Q: The target is a DUF6924 domain-containing protein from Actinomycetes.

Target sequence: MLDADETVPLVRTDFSDDAWATTCAQVALPRHFSEGDIRIATVEPADNAAYAGLTAAHLVTLVPADAEYAILLVADNATTESAEHHVLVVDLDDDDLDNRGRSFRATPSAIPEIETNLSLANVDWEHFADSAGDDGVVRPMLAEMTPGSVPPAAD

Starting minibinder: REEEEEEDEFFLLFRYFERLFKKVYEKRMKKFEEEGGGDEEKMEKFMRRFEKARRRFFRKIGALR

Predicted structure:
């Protein structure tokens, strides 16, 4: 079972290398955009070997019924293999079961905007999902974004 | 002589989130008024998630100081 705590989980499913530490750092990094605009995500890493190789659909079944978060983040094999370390963003919609478990991939640099707005129900899921590039990856929508995502820590 | 600038990031985040929460709350209340009181269940779900998100973000900002 995932934690029913307040904070959106970033679940590790790929344990093959050290990409996890970089991914966690990139997701947690405060993001600066032009004109002093700044964003941060509230995310809790879930680094449990029991989650190794689990699918998003399986992870959704592990979310407690009383969980307070609206989305789930997954760092999987595609995260490890990609230069951008893009993560899976999973919808935990509990009003429409056809929507529960739908997902898109996003760069860590986009997570502060996505997590904030979806957690507050400020925009609909489609606001971000429909902004994905040709490769299916959602990147920051703010035009004044910082130059690329540079991880602050690499072990 | 002024305060250390090292705290500007935390204060910028605090102001940003405070304004964002106010904007989101007012926008949602206006939408409910336009819908004539609307769906009470959806309003309660919004308020619960909104309060939890607000608490979570301010806790995160406080940890950065």
């Amino acid at each position: 079972m995932l934690d029913a705590d307040e904070t959106v989980p970033l679940v590790r499913t790929d344990f093959s290398d050290d990409a996890w530490a970089t991914t966690c750092a990139q997701v947690a990094l405060p993001r600066h955009f032009s004109e002093g605009d700044i964003r941060i995500a509230t995310v809790e890493p879930a680094d449990n070997a029991a989650y190794a190789g689990l699918t998003a659909a399986h992870l959704v079944t592990l979310v407690p019924a009383d969980a307070e978060y609206a989305i789930l983040l997954v760092a999987d094999n595609a995260t490890t293999e990609s230069a951008e370390h893009h993560v899976l963003v999973v919808d935990l919609d509990d009003d429409d079961l056809d929507n529960r478990g739908r997902s898109f991939r996003a760069t860590p640099s986009a997570i502060p905007e996505i997590e904030t707005n979806l957690s507050l129900a400020n925009v609909d899921w489609e606001h971000f999902a429909d902004s994905a590039g040709d490769d299916g990856v959602v990147r920051p929508m703010l035009a004044e974004m910082t130059p690329g995502s540079v991880p602050p820590a690499a072990d | 002589r002024e305060e250390e600038e090292e705290e500007d990031e935390f204060f910028l985040l605090f102001r940003y989130f405070e304004r964002l929460f106010k904007k989101v709350y007012e926008k949602r209340m206006k939408k409910f008024e336009e819908e004539g009181g609307g769906d009470e269940e959806k309003m309660e779900k919004f308020m619960r998630r909104f309060e939890k998100a607000r608490r979570r973000f301010f806790r995160k900002i406080g940890a950065l100081r």

A: All structures and binding effects here are predictions from modelled interfaces, not measurements.

Q: What happens with Y16F, K27E and R56E?

A: The mutant underperforms the start by far in silico, with no reliable placement. The edits remove Tyr16's hydrogen-bonding hydroxyl near target Arg39 and put acids where Lys27 bonded to target Asn122 and Arg56 paired with target Glu115. Repulsion from Glu115 may contribute.

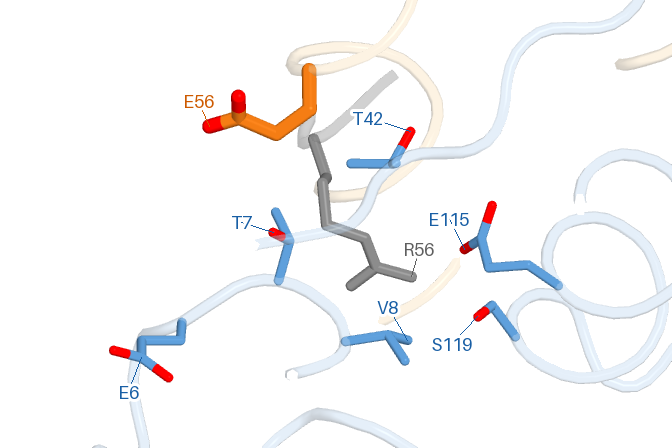
R56E near target Thr42, Glu115 and Ser119, with the old side chain gray, the new orange and target residues blue. Throughout, dashed lines are the polar contacts of just the one model drawn; a bond that most other predictions lack is treated as absent in the text.

Q: And Y16S, K52R, R56L and F57Q?

A: This mutant outperforms the start in silico and becomes the best design so far. On the binder's second helix, Ser16 keeps the hydrogen bond to target Arg39 and adds one to Ile38's backbone. On the third, Arg52 and Gln57 bond to the backbones of target Glu6 and Ile40. These bonds may offset Leu56 giving up the salt bridge to target Glu115.

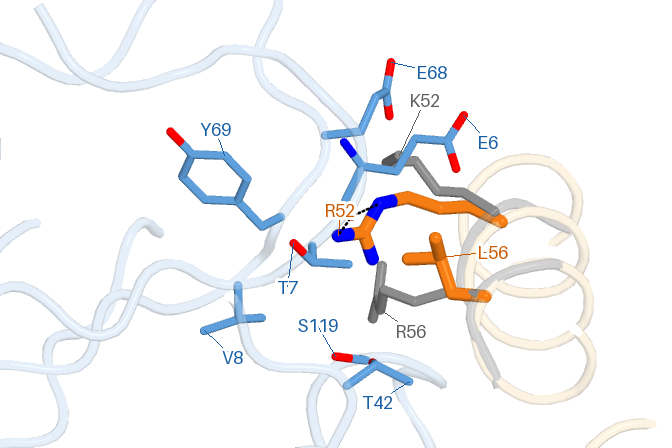
R56L and K52R near target Glu6, Thr7 and Glu68.

Q: How do L20Q and K45A fare?

A: In silico, they underperform the best design so far. Leu20 lay against target Arg39 and Leu120; Gln20 bonds to the target's Ile38 backbone but leaves Leu120. Ala45 loses lysine's salt bridges to target Asp94 and Asp95. Either loss could matter.

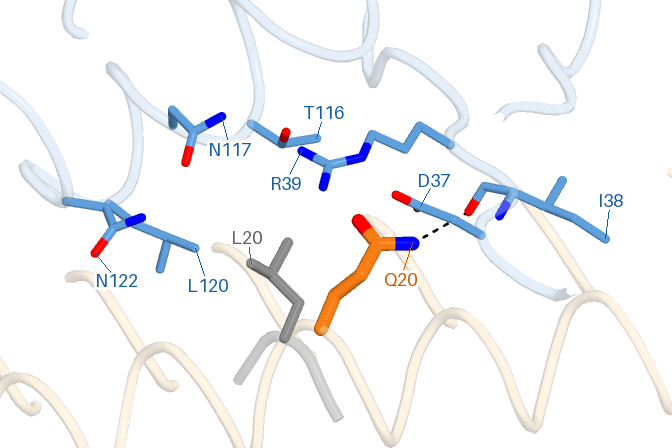
L20Q near target Ile38, Arg39 and Leu120.

Q: What about F17E, F21W, K45T and Q57E?

A: The mutant underperforms badly in silico, and its position is uncertain. Phe17 touched target Ile40, Phe21 covered target Leu120, Lys45 paired with target aspartates, and Gln57 bonded to the Ile40 backbone. Placing acids beside that nonpolar isoleucine may be costly.

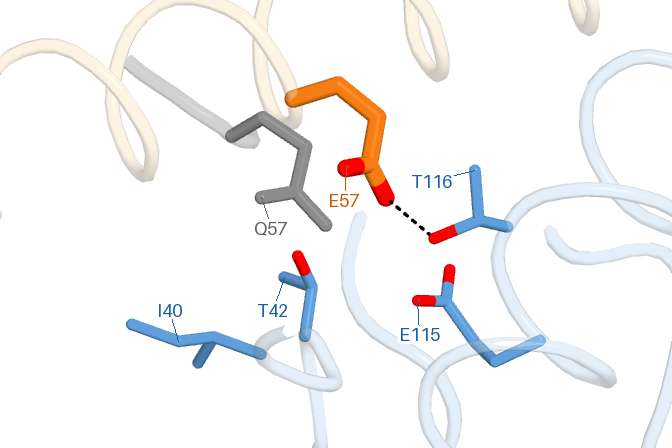
Q57E near target Ile40, Thr42 and Glu115.

Q: Suppose the edits are V24Q, R52K, L56T and Q57N?

A: They underperform heavily in silico, leaving no dependable model of the complex. Polar groups replace Val24 against target Leu120 and Leu56 against target Thr7. The shorter Lys52 and Asn57 may also miss their predecessors' backbone bonds.

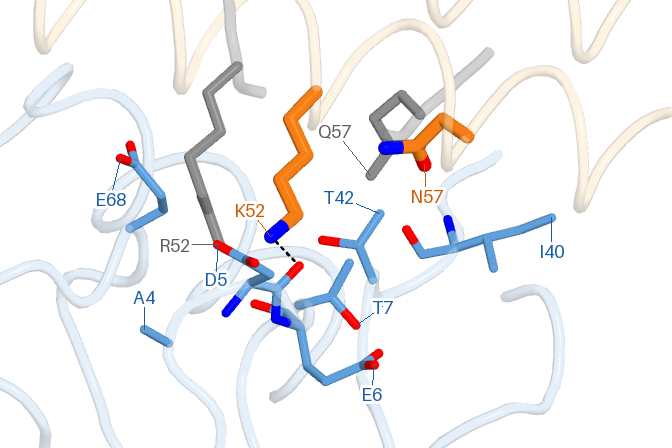
R52K and Q57N near target Glu6, Ile40, Thr42 and Glu68.

Q: What comes of L20E, L56H and Q57S?

A: The mutant underperforms by a wide margin in silico and finds no settled position. Glu20 brings charge where leucine covered target Leu120, His56 alters the contact with target Thr7, and Ser57 is probably too short for glutamine's backbone bond.

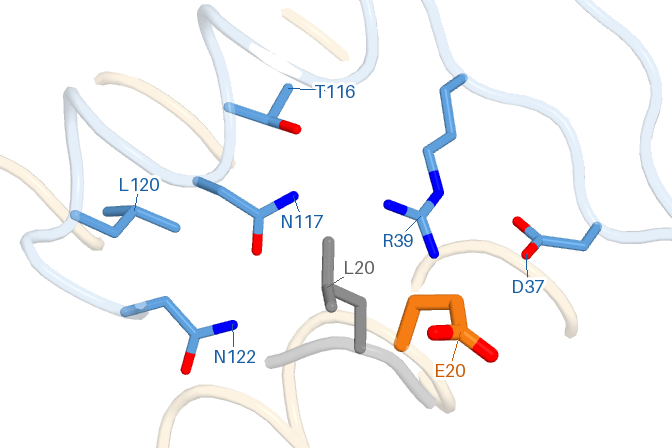
L20E near target Arg39, Thr116 and Leu120.

Q: And L13H, V24M and R52Q?

A: In silico, these greatly underperform, without a trustworthy binding mode. Leu13 rested on target Ile38, Val24 on target Leu120 and Asn122, and Arg52 on target Glu68. Added polarity at 13, length at 24 or lost charge at 52 could each be responsible.

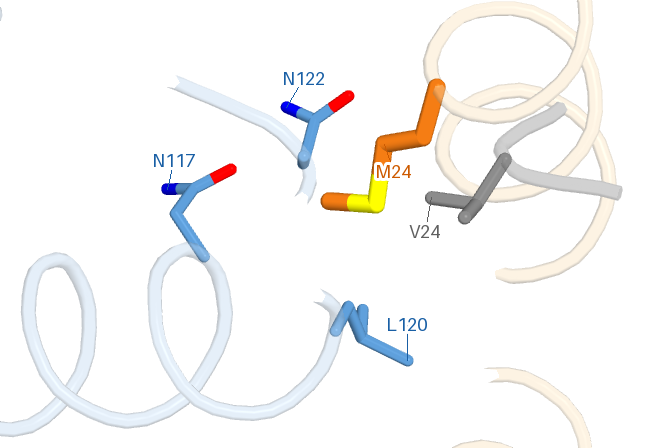
V24M near target Asn117, Leu120 and Asn122.

Q: What do R28D and K60E do?

A: The pair underperforms severely in silico, and placement becomes unreliable. Arg28 had no lasting target contact, while Lys60 lay against target Ile40 and Thr42. Both charges reverse toward an acidic target, but the contacts alone do not explain the drop.

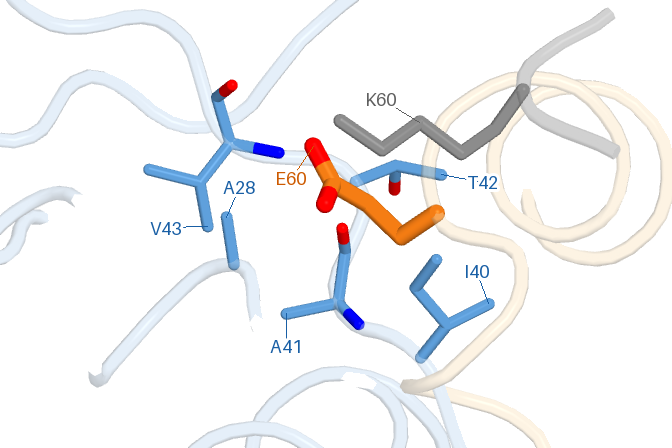
K60E, laid onto the earlier design's pose, near target Ile40 and Thr42.

Q: How about L13I and R52Y?

A: The mutant roughly ties in silico, and the best design so far stays. Ile13 keeps target Ile38 and adds Ile40. Tyr52 retains arginine's bond to the target's Glu6 backbone and its contact with Glu68, suggesting that charge is not essential there. Binder Gln57, however, loses its backbone bond.

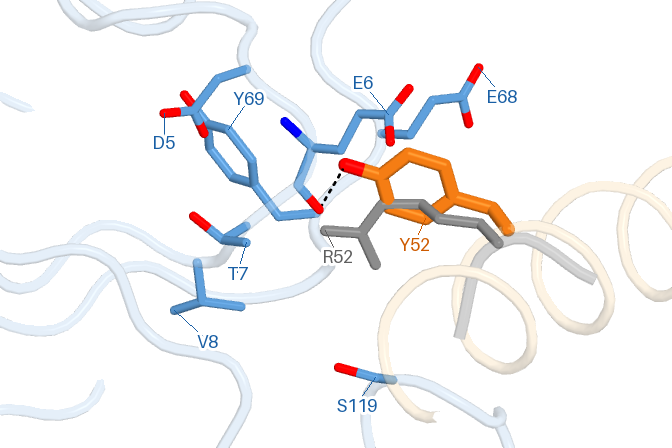
R52Y near target Glu6, Glu68 and Tyr69.

Q: What is the effect of A53V and L64Y?

A: Together they outperform the best design so far in silico, and both carry forward. Val53 meets target Ser119 and Leu120, as alanine did, perhaps filling the space better. Tyr64, at the end of the third helix, extends leucine's contact with target Ile40 to Pro30.

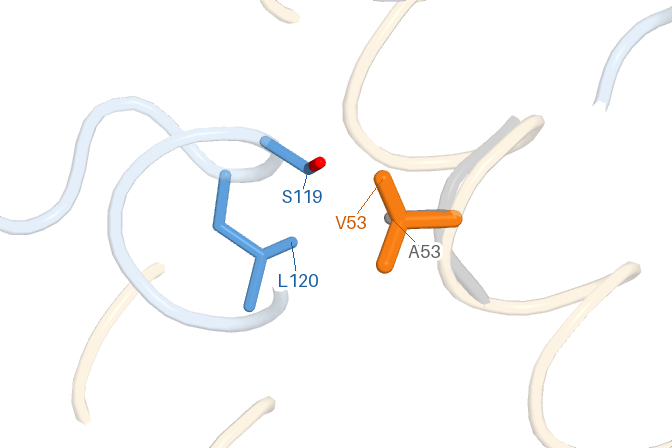
A53V beside target Ser119 and Leu120.

Q: What about R19A, L20Y, F21A and F50Q?

A: This mutant underperforms drastically in silico, with no credible placement. Ala19 cannot keep arginine's salt bridge to target Asp37. Leu20, Phe21 and Phe50 all surrounded target Leu120, so shrinking one and adding polar groups to the others probably weakens that hydrophobic cluster.

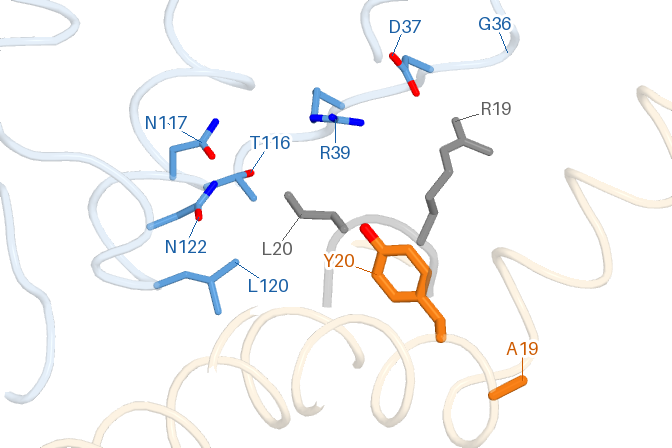
L20Y and R19A, laid onto the earlier design's pose, near target Asp37, Arg39 and Leu120.

Q: And E9L, L12M, V24F and R49D?

A: In silico the mutant underperforms by far, and its orientation is unresolved. Leu9 cannot keep glutamate's hydrogen bond to target His32, and Met12 alters a contact with target Ile38. Phe24 may crowd target Leu120, while Asp49 could repel target Asp94, arginine's former partner.

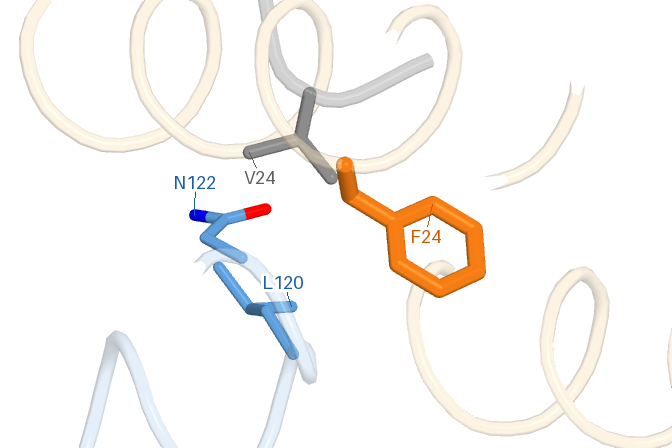
V24F beside target Leu120 and Asn122.

Q: How do R52K and V53L turn out?

A: They underperform sharply in silico, yielding no convincing complex. Arg52 bonded to the target's Glu6 backbone, and Val53 sat against target Ser119 and Leu120. The start accommodated Lys52, so crowding by Leu53 is a plausible, unproven cause.

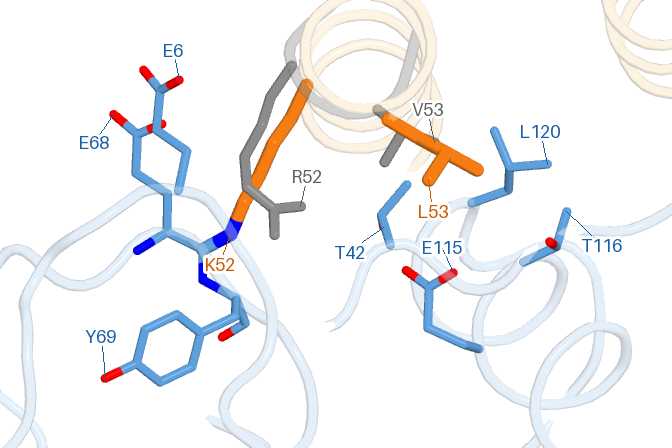
R52K and V53L near target Glu6, Glu68 and Leu120.

Q: What happens with L20F, F46W and K60E?

A: The mutant outperforms the best design so far in silico and replaces it. Leu20 touched target Leu120, whereas Phe20 also spans Arg39 and Thr116. Phe46 only grazed Leu120, but Trp46, with its ring NH, bonds to that residue's backbone. Glu60 keeps the contact with target Ile40, so K60E is tolerable here despite the earlier result alongside R28D.

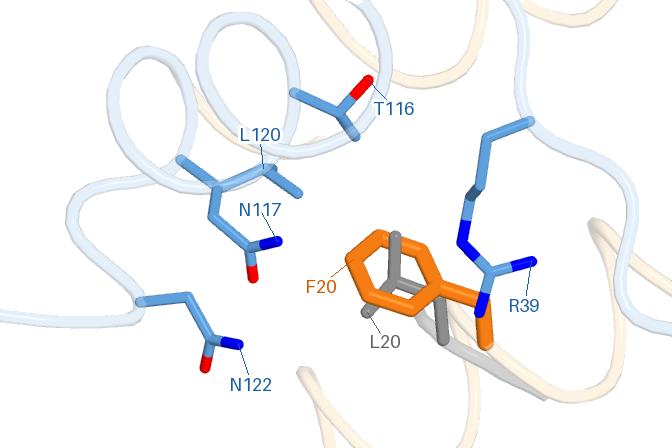
L20F near target Arg39, Thr116 and Leu120.

Q: What about F17L and V53N?

A: They underperform markedly in silico. Position 17 shifts from target Ile40 to Ile38. Asn53 bonds to target Glu115 but leaves Ser119, and binder Arg49 loses its bond to the target's Leu118 backbone. A polar amide beside target Leu120 may fit worse than valine.

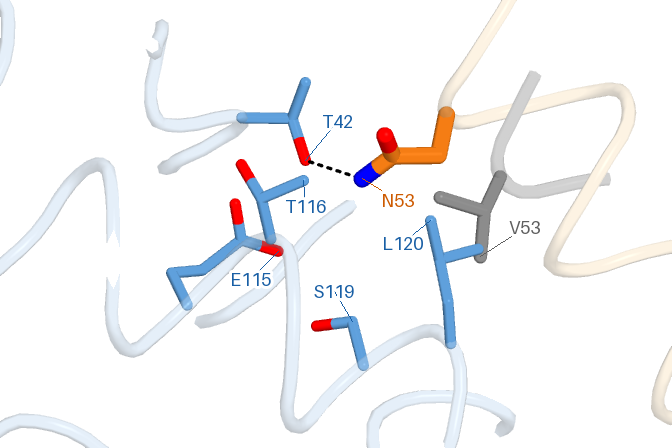
V53N near target Glu115, Ser119 and Leu120.

Q: And F17M, R28K and F58E?

A: This mutant outperforms the best design so far in silico, and its edits are kept. Met17 gives up target Ile40, Lys28 loses arginine's bond to the target's Ala121 backbone, and position 58 still has no lasting contact. Binder Ile61 and Tyr64 gain contact with Ile40, but the contacts do not clearly explain the improvement.

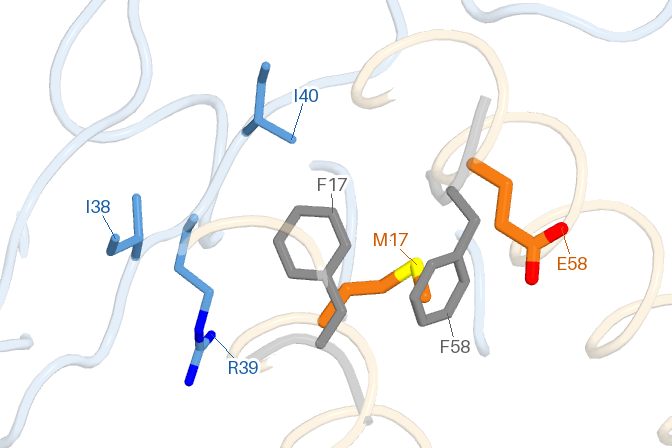
F17M and F58E, with target Ile38, Arg39 and Ile40.

Q: Which design comes out best overall?

A: That last mutant, which far outperforms the start in silico and has a confidently predicted interface.

Final sequence: REEEEEEDEFFLLFRSMERFFKKVYEKKMKKFEEEGGGDEEKMEKWMRRFERVRRLQEREIGAYR

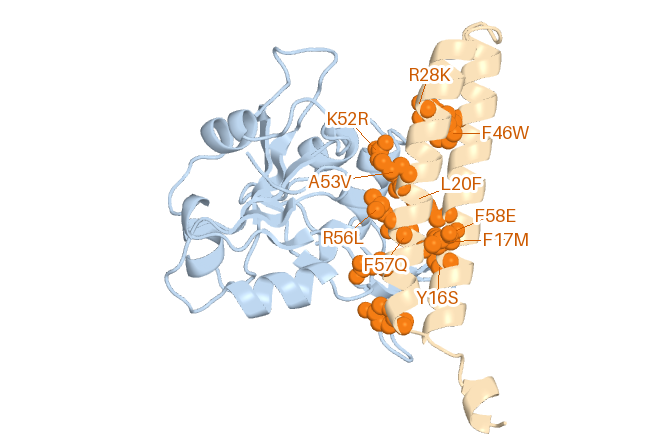
The final complex, with the target pale blue, the binder pale orange and side chains that differ from the start as orange spheres.

Q: What does this target want from a binder?

A: The predictions favor covering two hydrophobic patches. Target Leu120 takes aromatic rings at binder positions 20, 21 and 50, with compact valines at 24 and 53. Target Pro30, Ile38 and Ile40 take nonpolar side chains at 12, 13 and 61, plus a tyrosine at 64.

Around these patches, they favor hydrogen bonds to the target's backbone: binder Ser16 to Ile38, Gln57 to Ile40, Trp46 to Leu120, Arg49 to Leu118 and Ser119, and Lys27 to Asn122. Binder Arg52 and Arg55 pair with target Glu68 and Glu6.

They disfavor mutants with polar groups at 20, 50 or 53, larger residues at 24, leucine at 53, shorter side chains at 57, or acids at 27, 28, 49 or 56. Every edit came with others, so these preferences remain inferences.